An arginine on one helix of the target, a bacterial monooxygenase, summed up the mixed character of the site: it paired with an aspartate of the starting nanobody and also lay against a phenylalanine. The surrounding surface combined alanines and leucines with charged side chains and a proline-rich loop. Every structure and binding effect described here was a computational prediction, and none was measured.

Target sequence: MTEGPTLLIFDFPARPPGGPEQVAALRALAKDIAAEPGLLWKIWTESAEEKRAGGVYLFRSRAAAEAYHARHAARLAKAGITEIEATYRDVNETLSRVTRAPLG

Starting nanobody, numbered sequentially along the chain: EVQLVESGGGVVQPGGSLRLSCAASGFTFSDAITYWYRQAAGIERELIARINDEGSTYYVDSVKGRFTISRDNSENTMYLQMNSLRAEDTGLYYCAALVFHLEKGRPGLYWGQGTLVTVSS

Backbone model:
């Protein structure tokens, strides 16, 4: 349950970045997220058409993903983002390695 | 409006200590991740320490065990205690804040103007 790699998928409403200062702020946040315990990688996702942002994360464990989920959702709420869709998926490691997924 | 003001830089001999301060206004530390960066001549500004919105700290290996980041939420001031200083610690030290309470609905990154630390014999 809390063993093995866990995929976390975030999706939430967000406006496009308003300029270089907002891009720099997101880069600083990315550096902090890169230091998140148990995170193997994050793919940052966005849709300008749907006005959404989010990410696909691979964590070493479910527990690490859950701790991050709580922390990051609280950050987003402070910035006014409270409608977060979060999905957890177990990873089929055998099949994923056949297709060269970067599982660590 | 968010403002950050560093102080406490100066000249010190190797092995010495300095304490840097970063006085913050326009936000509270529970709503921000705050950082110390340094910039040596000809080099990109580098992160050296951070304290996140929950109070958790991180240090790069080159300063770990010698530098301590802390903050006083009641005075809205962040500190960097620098001990066992070396010549390679010379540089311009910046505090920075990534603040989550923004009228723009996104976090904002803010910088101080820097305080100079010189370690020379």

Each step made one mutation in the parent sequence, meaning the best design up to that point.

## Step 1: H101S

His101, in the binder's CDR3, only grazed target Lys78. The verdict on H101S was improved predicted binding, and the mutation was carried forward. Serine met Lys78 just as lightly, while binder Arg106 gained packing against target Gln22. The benefit may therefore have been indirect, arising from a small adjustment of the loop.

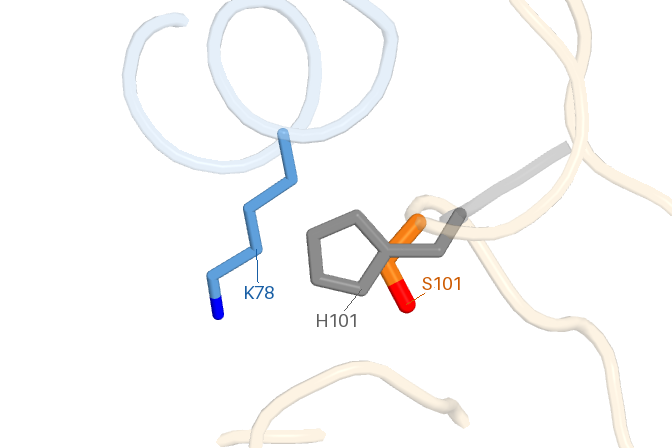
H101S beside target Lys78, with the old side chain in gray, the new one in orange and the target in blue. Throughout, dashed lines are the polar contacts of just the one model drawn; the text follows the consensus of the predictions, so the two can differ.

## Step 2: L98N

Leu98 of CDR3 rested on Ala25, Ala28 and Leu29 of a target helix. The L98N change was predicted to hurt binding severely and was dropped. The variant could not be placed reliably on the target, probably because a polar amide is costly to bury against side chains that offer no hydrogen bonds.

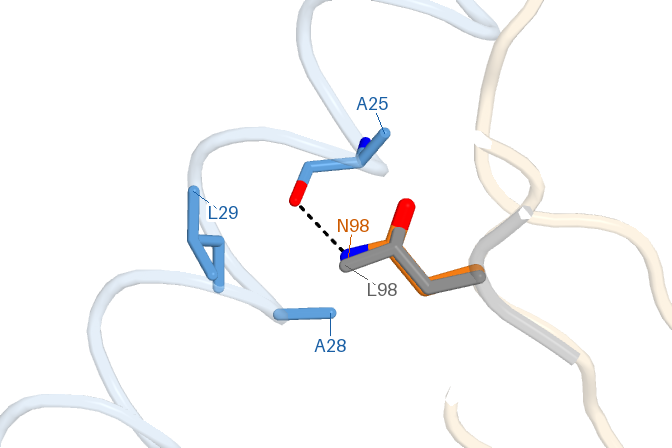
L98N with target Ala25, Ala28 and Leu29.

## Step 3: G105F

Gly105 of CDR3 shared a main-chain hydrogen bond with target Ala79. Once G105F was introduced, the nanobody became a weaker predicted binder, so glycine stayed. No dependable model of the complex emerged. A phenyl ring may not have fitted where the backbones met, or the loop may have needed glycine's conformational freedom.

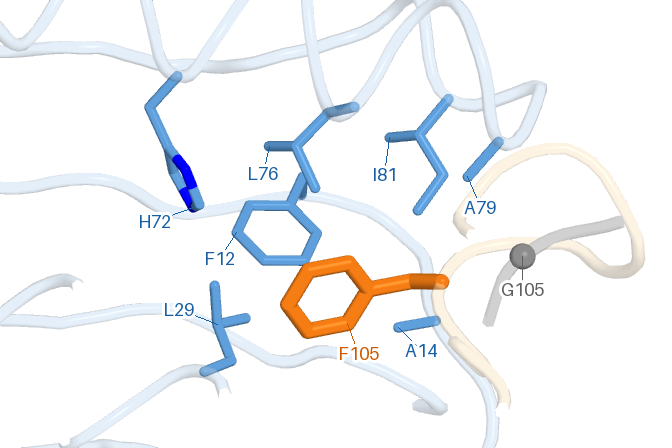
G105F among target residues including Phe12, Leu29, Leu76, Ala79 and Ile81.

## Step 4: F100Q

Phe100 of CDR3 lay against target Leu29 and Arg75, the arginine described above, and its backbone hydrogen-bonded to that of target Ala79. With F100Q, the nanobody was predicted to bind far more loosely than the parent sequence, which was retained. Its placement became uncertain, suggesting that a flexible polar side chain could not replace the ring's broad nonpolar face.

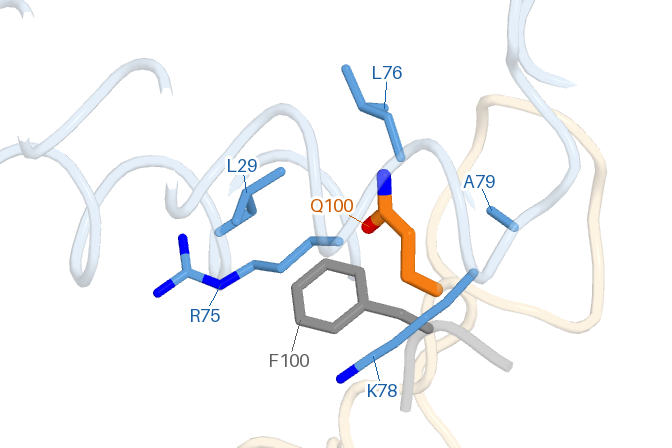
F100Q with target Leu29, Arg75, Leu76, Lys78 and Ala79.

## Step 5: F100D

Aspartate next replaced the same binder ring between target Leu29 and Arg75. The F100D change seemed to hurt predicted binding greatly and was discarded. Although aspartate could in principle pair with Arg75, no convincing arrangement was found. Any attraction was presumably outweighed by lost packing and the cost of a charge beside Leu29.

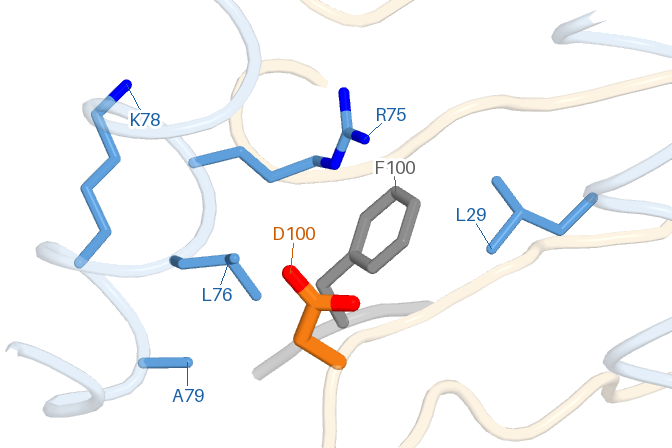
F100D with target Leu29, Arg75, Leu76, Lys78 and Ala79.

## Step 6: F100L

F100L exchanged the binder's aromatic contact with target Leu29 and Arg75 for an aliphatic side chain. The variant showed poorer predicted binding, and phenylalanine remained. Its bound geometry was also unresolved, but the penalty was smaller than with glutamine or aspartate. Hydrophobicity thus appeared to supply part of what the position needed, with the ring's size or flatness supplying the rest.

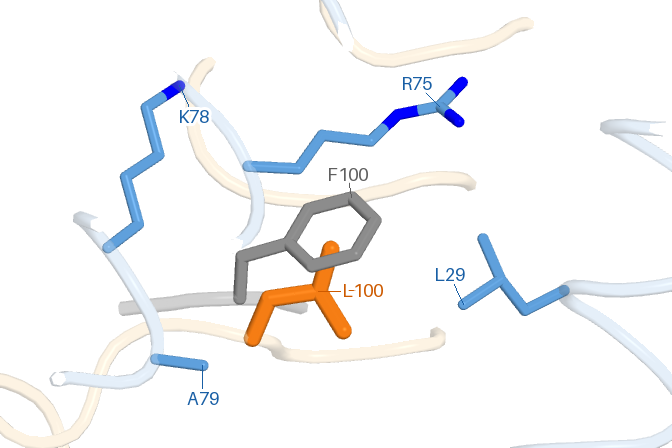
F100L with target Leu29, Arg75, Lys78 and Ala79.

## Step 7: D31R

Asp31 of CDR1 formed a salt bridge with target Lys78. The result of D31R was much poorer predicted binding, and the parent sequence stood. There was no trustworthy complex to inspect, but reversing the charge probably turned attraction into repulsion along a target helix bearing Arg71, Arg75 and Lys78.

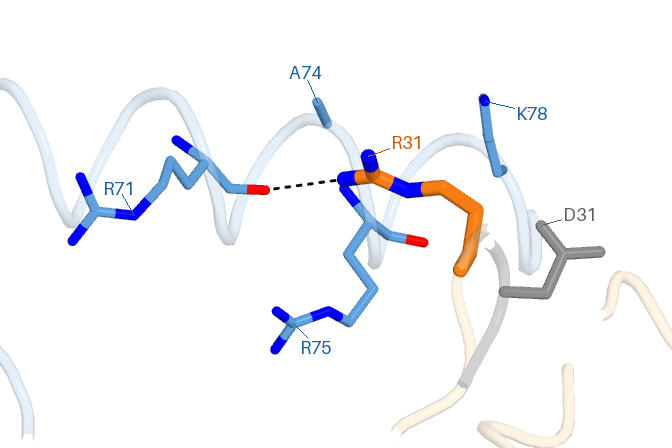
D31R with target Arg71, Ala74, Arg75 and Lys78.

## Step 8: L109T

Leu109 of CDR3 covered target Ala24, Ala25 and Ala28. The L109T change hurt computed binding badly and was not kept. The nanobody's position on the target was left in doubt. Alanines project so little that a partner must reach toward them, and threonine was probably too short and too polar.

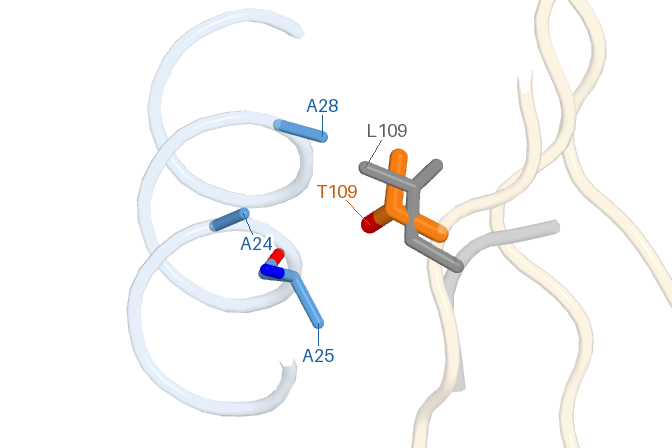
L109T with target Ala24, Ala25 and Ala28.

## Step 9: D53E

Asp53 of CDR2 made a salt bridge to target Arg75. Once D53E was introduced, the nanobody became a tighter predicted binder, and this variant became the parent sequence. Glutamate preserved the bridge and added packing against Arg75, although binder Glu54 stopped packing against target Arg71. The extra methylene probably let the acid lie along the arginine while still pairing with it.

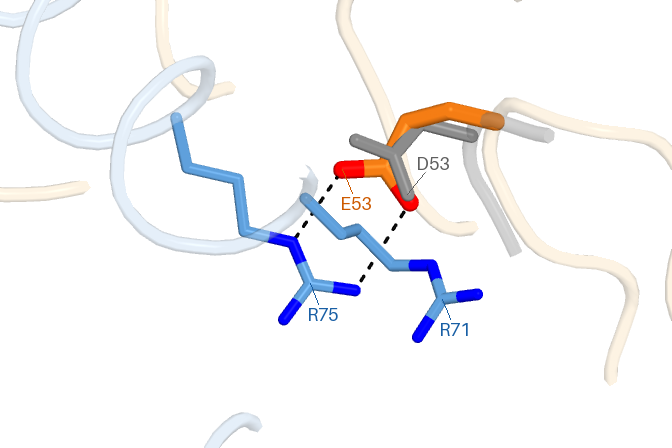
D53E with target Arg71 and Arg75.

## Step 10: Y58L

Tyr58 of CDR2 leaned on target Ala35. With Y58L, the nanobody was expected to bind more tightly, and the mutation was adopted. Leucine made only glancing contact with Ala35, so the contacts did not explain the gain.

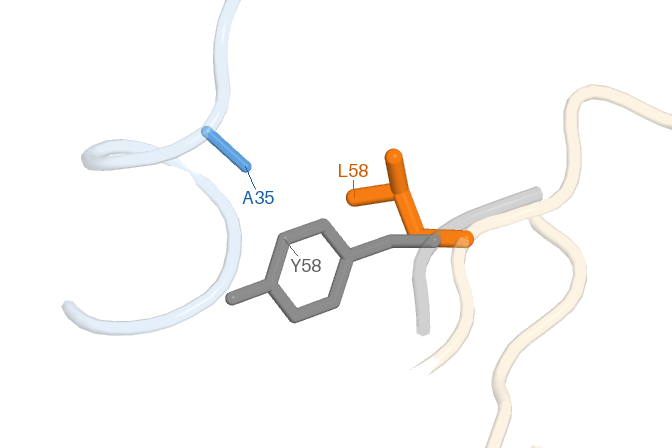
Y58L beside target Ala35.

## Step 11: R50K

Arg50 of CDR2 formed a salt bridge with target Asp32. The R50K change appeared to hurt predicted binding, and arginine was retained. Lysine still made the bridge, implying that charge was only part of the requirement. Arginine's planar guanidinium group may have offered the carboxylate better hydrogen-bond geometry.

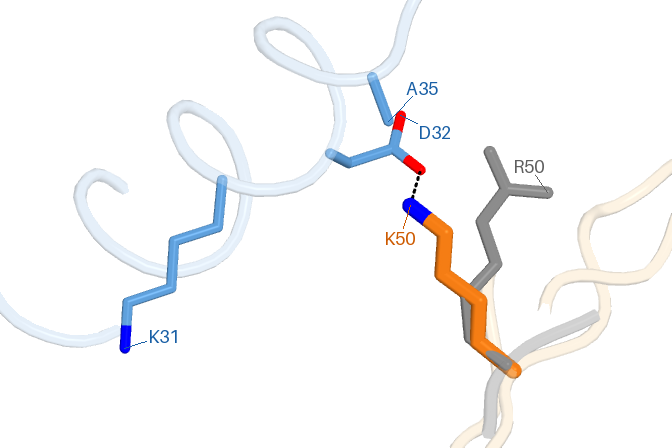
R50K with target Lys31, Asp32 and Ala35.

## Step 12: E53Q

Binder Glu53 both lay against target Arg75 and paired with its charge. The E53Q variant showed poorer predicted binding and was set aside. Glutamine lost the salt bridge and scarcely met the arginine. Because glutamine and glutamate are nearly the same size, the comparison pointed to the negative charge as what held this contact together.

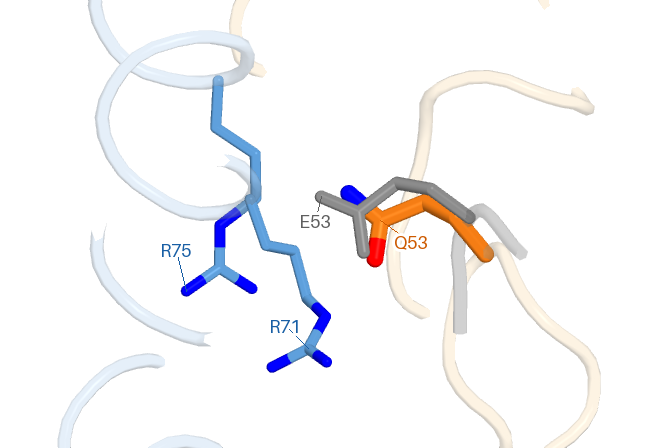
E53Q with target Arg71 and Arg75.

## Step 13: P107N

Pro107 of CDR3 sat against target Leu26. The outcome of P107N was far poorer predicted binding, so proline stayed. The nanobody shifted, bringing asparagine against target Ala79. Binder Phe100 left target Leu29, and both Phe100 and binder Gly105 lost their backbone bonds to Ala79. New packing of binder Leu58 on target Ala35 and a backbone bond from binder Leu102 to target Lys78 did not compensate. Proline's rigid ring had probably kept CDR3 in register.

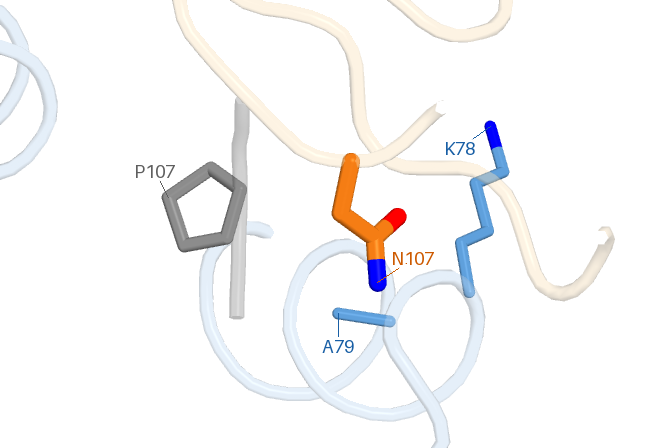
P107N with target Lys78 and Ala79, the old binder superimposed on the new pose.

## Step 14: D31S

Binder Asp31 now packed against target Lys78 as well as forming the salt bridge. The D31S change was predicted to hurt binding heavily and was rejected. Serine kept the packing but not the bridge. Binder Leu58 and Arg106 gained contact with target Ala35 and Arg15, respectively, while binder Leu98 lost target Ala28. Taken with D31R, this suggested that the position needed a negative charge, beyond merely avoiding a positive one.

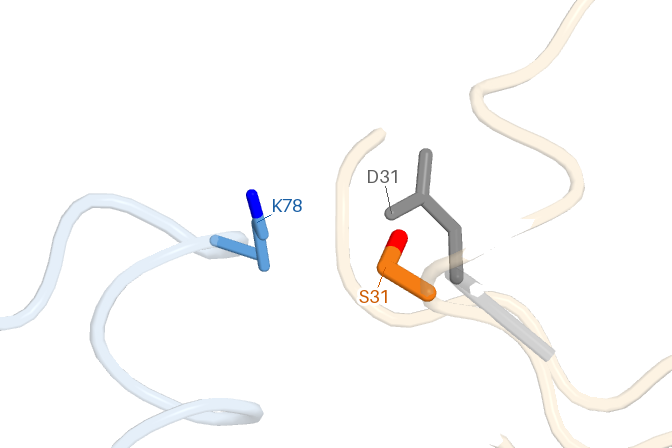
D31S beside target Lys78.

## Step 15: G108D

Gly108 of CDR3 just brushed target Ala25. Once G108D was introduced, predicted binding became weaker, and glycine was kept. Aspartate hydrogen-bonded to target Gln22, binder Leu102 gained a backbone bond to target Lys78, and binder Arg106 packed against target Pro17. However, binder Phe100 and Gly105 lost their backbone bonds to target Ala79, and binder Leu98 lost target Ala28. The new contacts apparently came at the expense of a better loop arrangement.

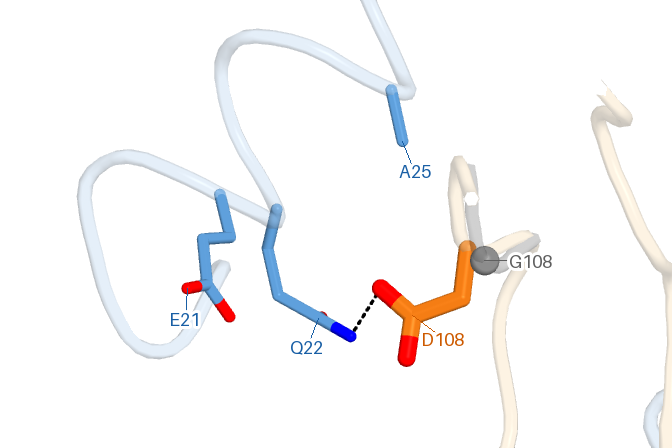
G108D with target Glu21, Gln22 and Ala25.

## Step 16: T34M

Thr34 of CDR1 had no consistent contact with the target. With T34M, the nanobody was predicted to bind about as well as the parent sequence, which was left unchanged. Methionine likewise found no steady partner. Binder Tyr35 gained packing and a hydrogen bond at target Ala28, and binder Leu47 reached target Lys31, while binder Leu98 lost Ala28. These indirect changes may have cancelled out.

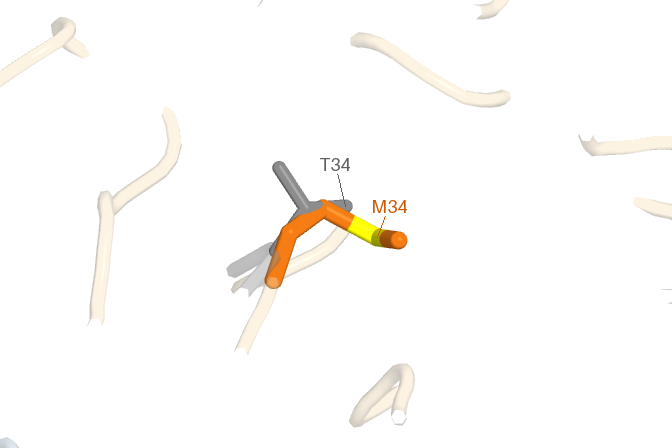
T34M, with no target residue near enough to be drawn.

## Step 17: R106F

Arg106 of CDR3 hydrogen-bonded to the backbones of target Arg15 and Pro16 and lay against Gln22, but its charge sat close to that of Arg15. The R106F change seemed to help predicted binding and was carried forward. The ring packed against target Arg15, Pro16, Pro17, Gln22 and Leu26, and binder Pro107 gained target Ala25. Broader packing and relief of repulsion probably outweighed the lost hydrogen bonds.

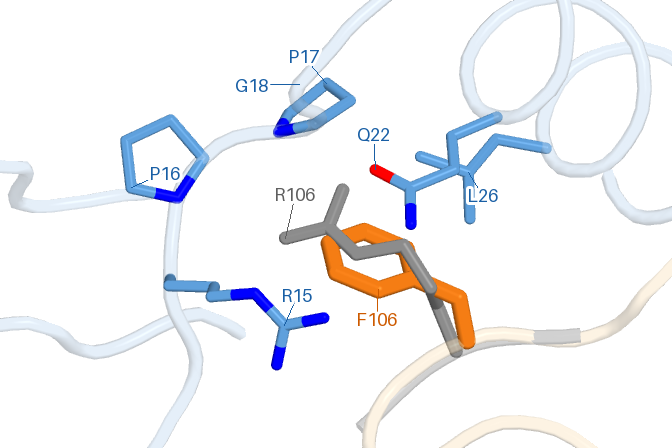
R106F with target Arg15, Pro16, Pro17, Gly18, Gln22 and Leu26.

## Step 18: E53W

Binder Glu53 still held target Arg75 through packing and a salt bridge. The E53W variant showed much poorer predicted binding and was not adopted. Tryptophan spread across target Ala74, Arg75 and Lys78, and binder Glu54 regained packing against target Arg71, but the bridge to Arg75 was gone. Wider contact apparently could not replace charge pairing, and the bulky ring may have added a penalty that glutamine avoided.

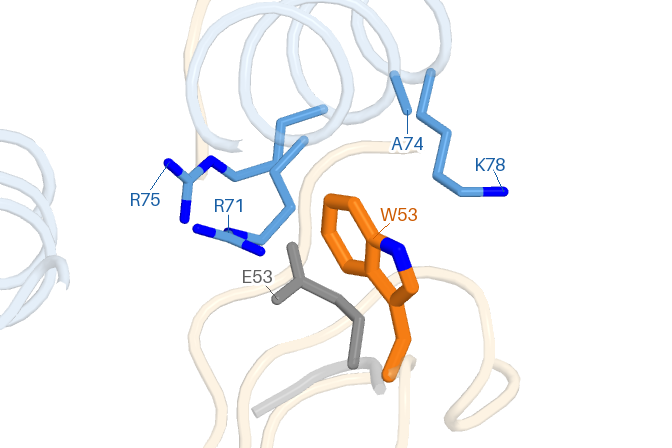
E53W with target Arg71, Ala74, Arg75 and Lys78.

## The resulting design and the preferences of the site

The best design carried H101S, D53E, Y58L and R106F, and was predicted to bind far better than the starting nanobody, with a confidently modelled interface.

Final sequence: EVQLVESGGGVVQPGGSLRLSCAASGFTFSDAITYWYRQAAGIERELIARINEEGSTLYVDSVKGRFTISRDNSENTMYLQMNSLRAEDTGLYYCAALVFSLEKGFPGLYWGQGTLVTVSS

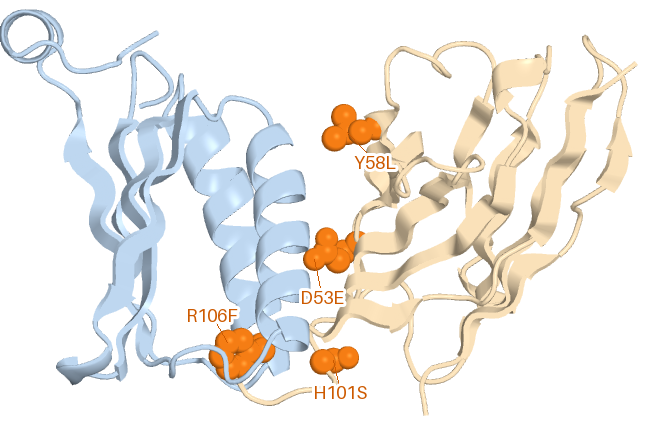
The final complex, with the target in pale blue, the binder in pale orange and the side chains that differ from the start as orange spheres.

The predictions favored a nonpolar CDR3 surface. Binder Leu98 and Leu109 covered the target's alanine-rich helix, aromatic Phe100 met target Leu29 and Arg75, and a second ring at binder position 106 lay against the proline-rich loop. Binder Gly105, Pro107 and Gly108 were preferred to the replacements tried, probably because they supported a loop shape that bonded to the backbone of target Ala79. Serine at binder position 101 and leucine at 58 were also favored, for less evident reasons.

Beside this surface, the predictions favored complementary charges: binder Asp31 for target Lys78, Glu53 rather than aspartate for target Arg75, and Arg50 rather than lysine for target Asp32. They argued against polar side chains at binder positions 98, 100 and 109, bulk at 105, and loss of the acid at 31 or 53. They also disfavored new contacts gained at the cost of those salt bridges or of the backbone bonds to target Ala79.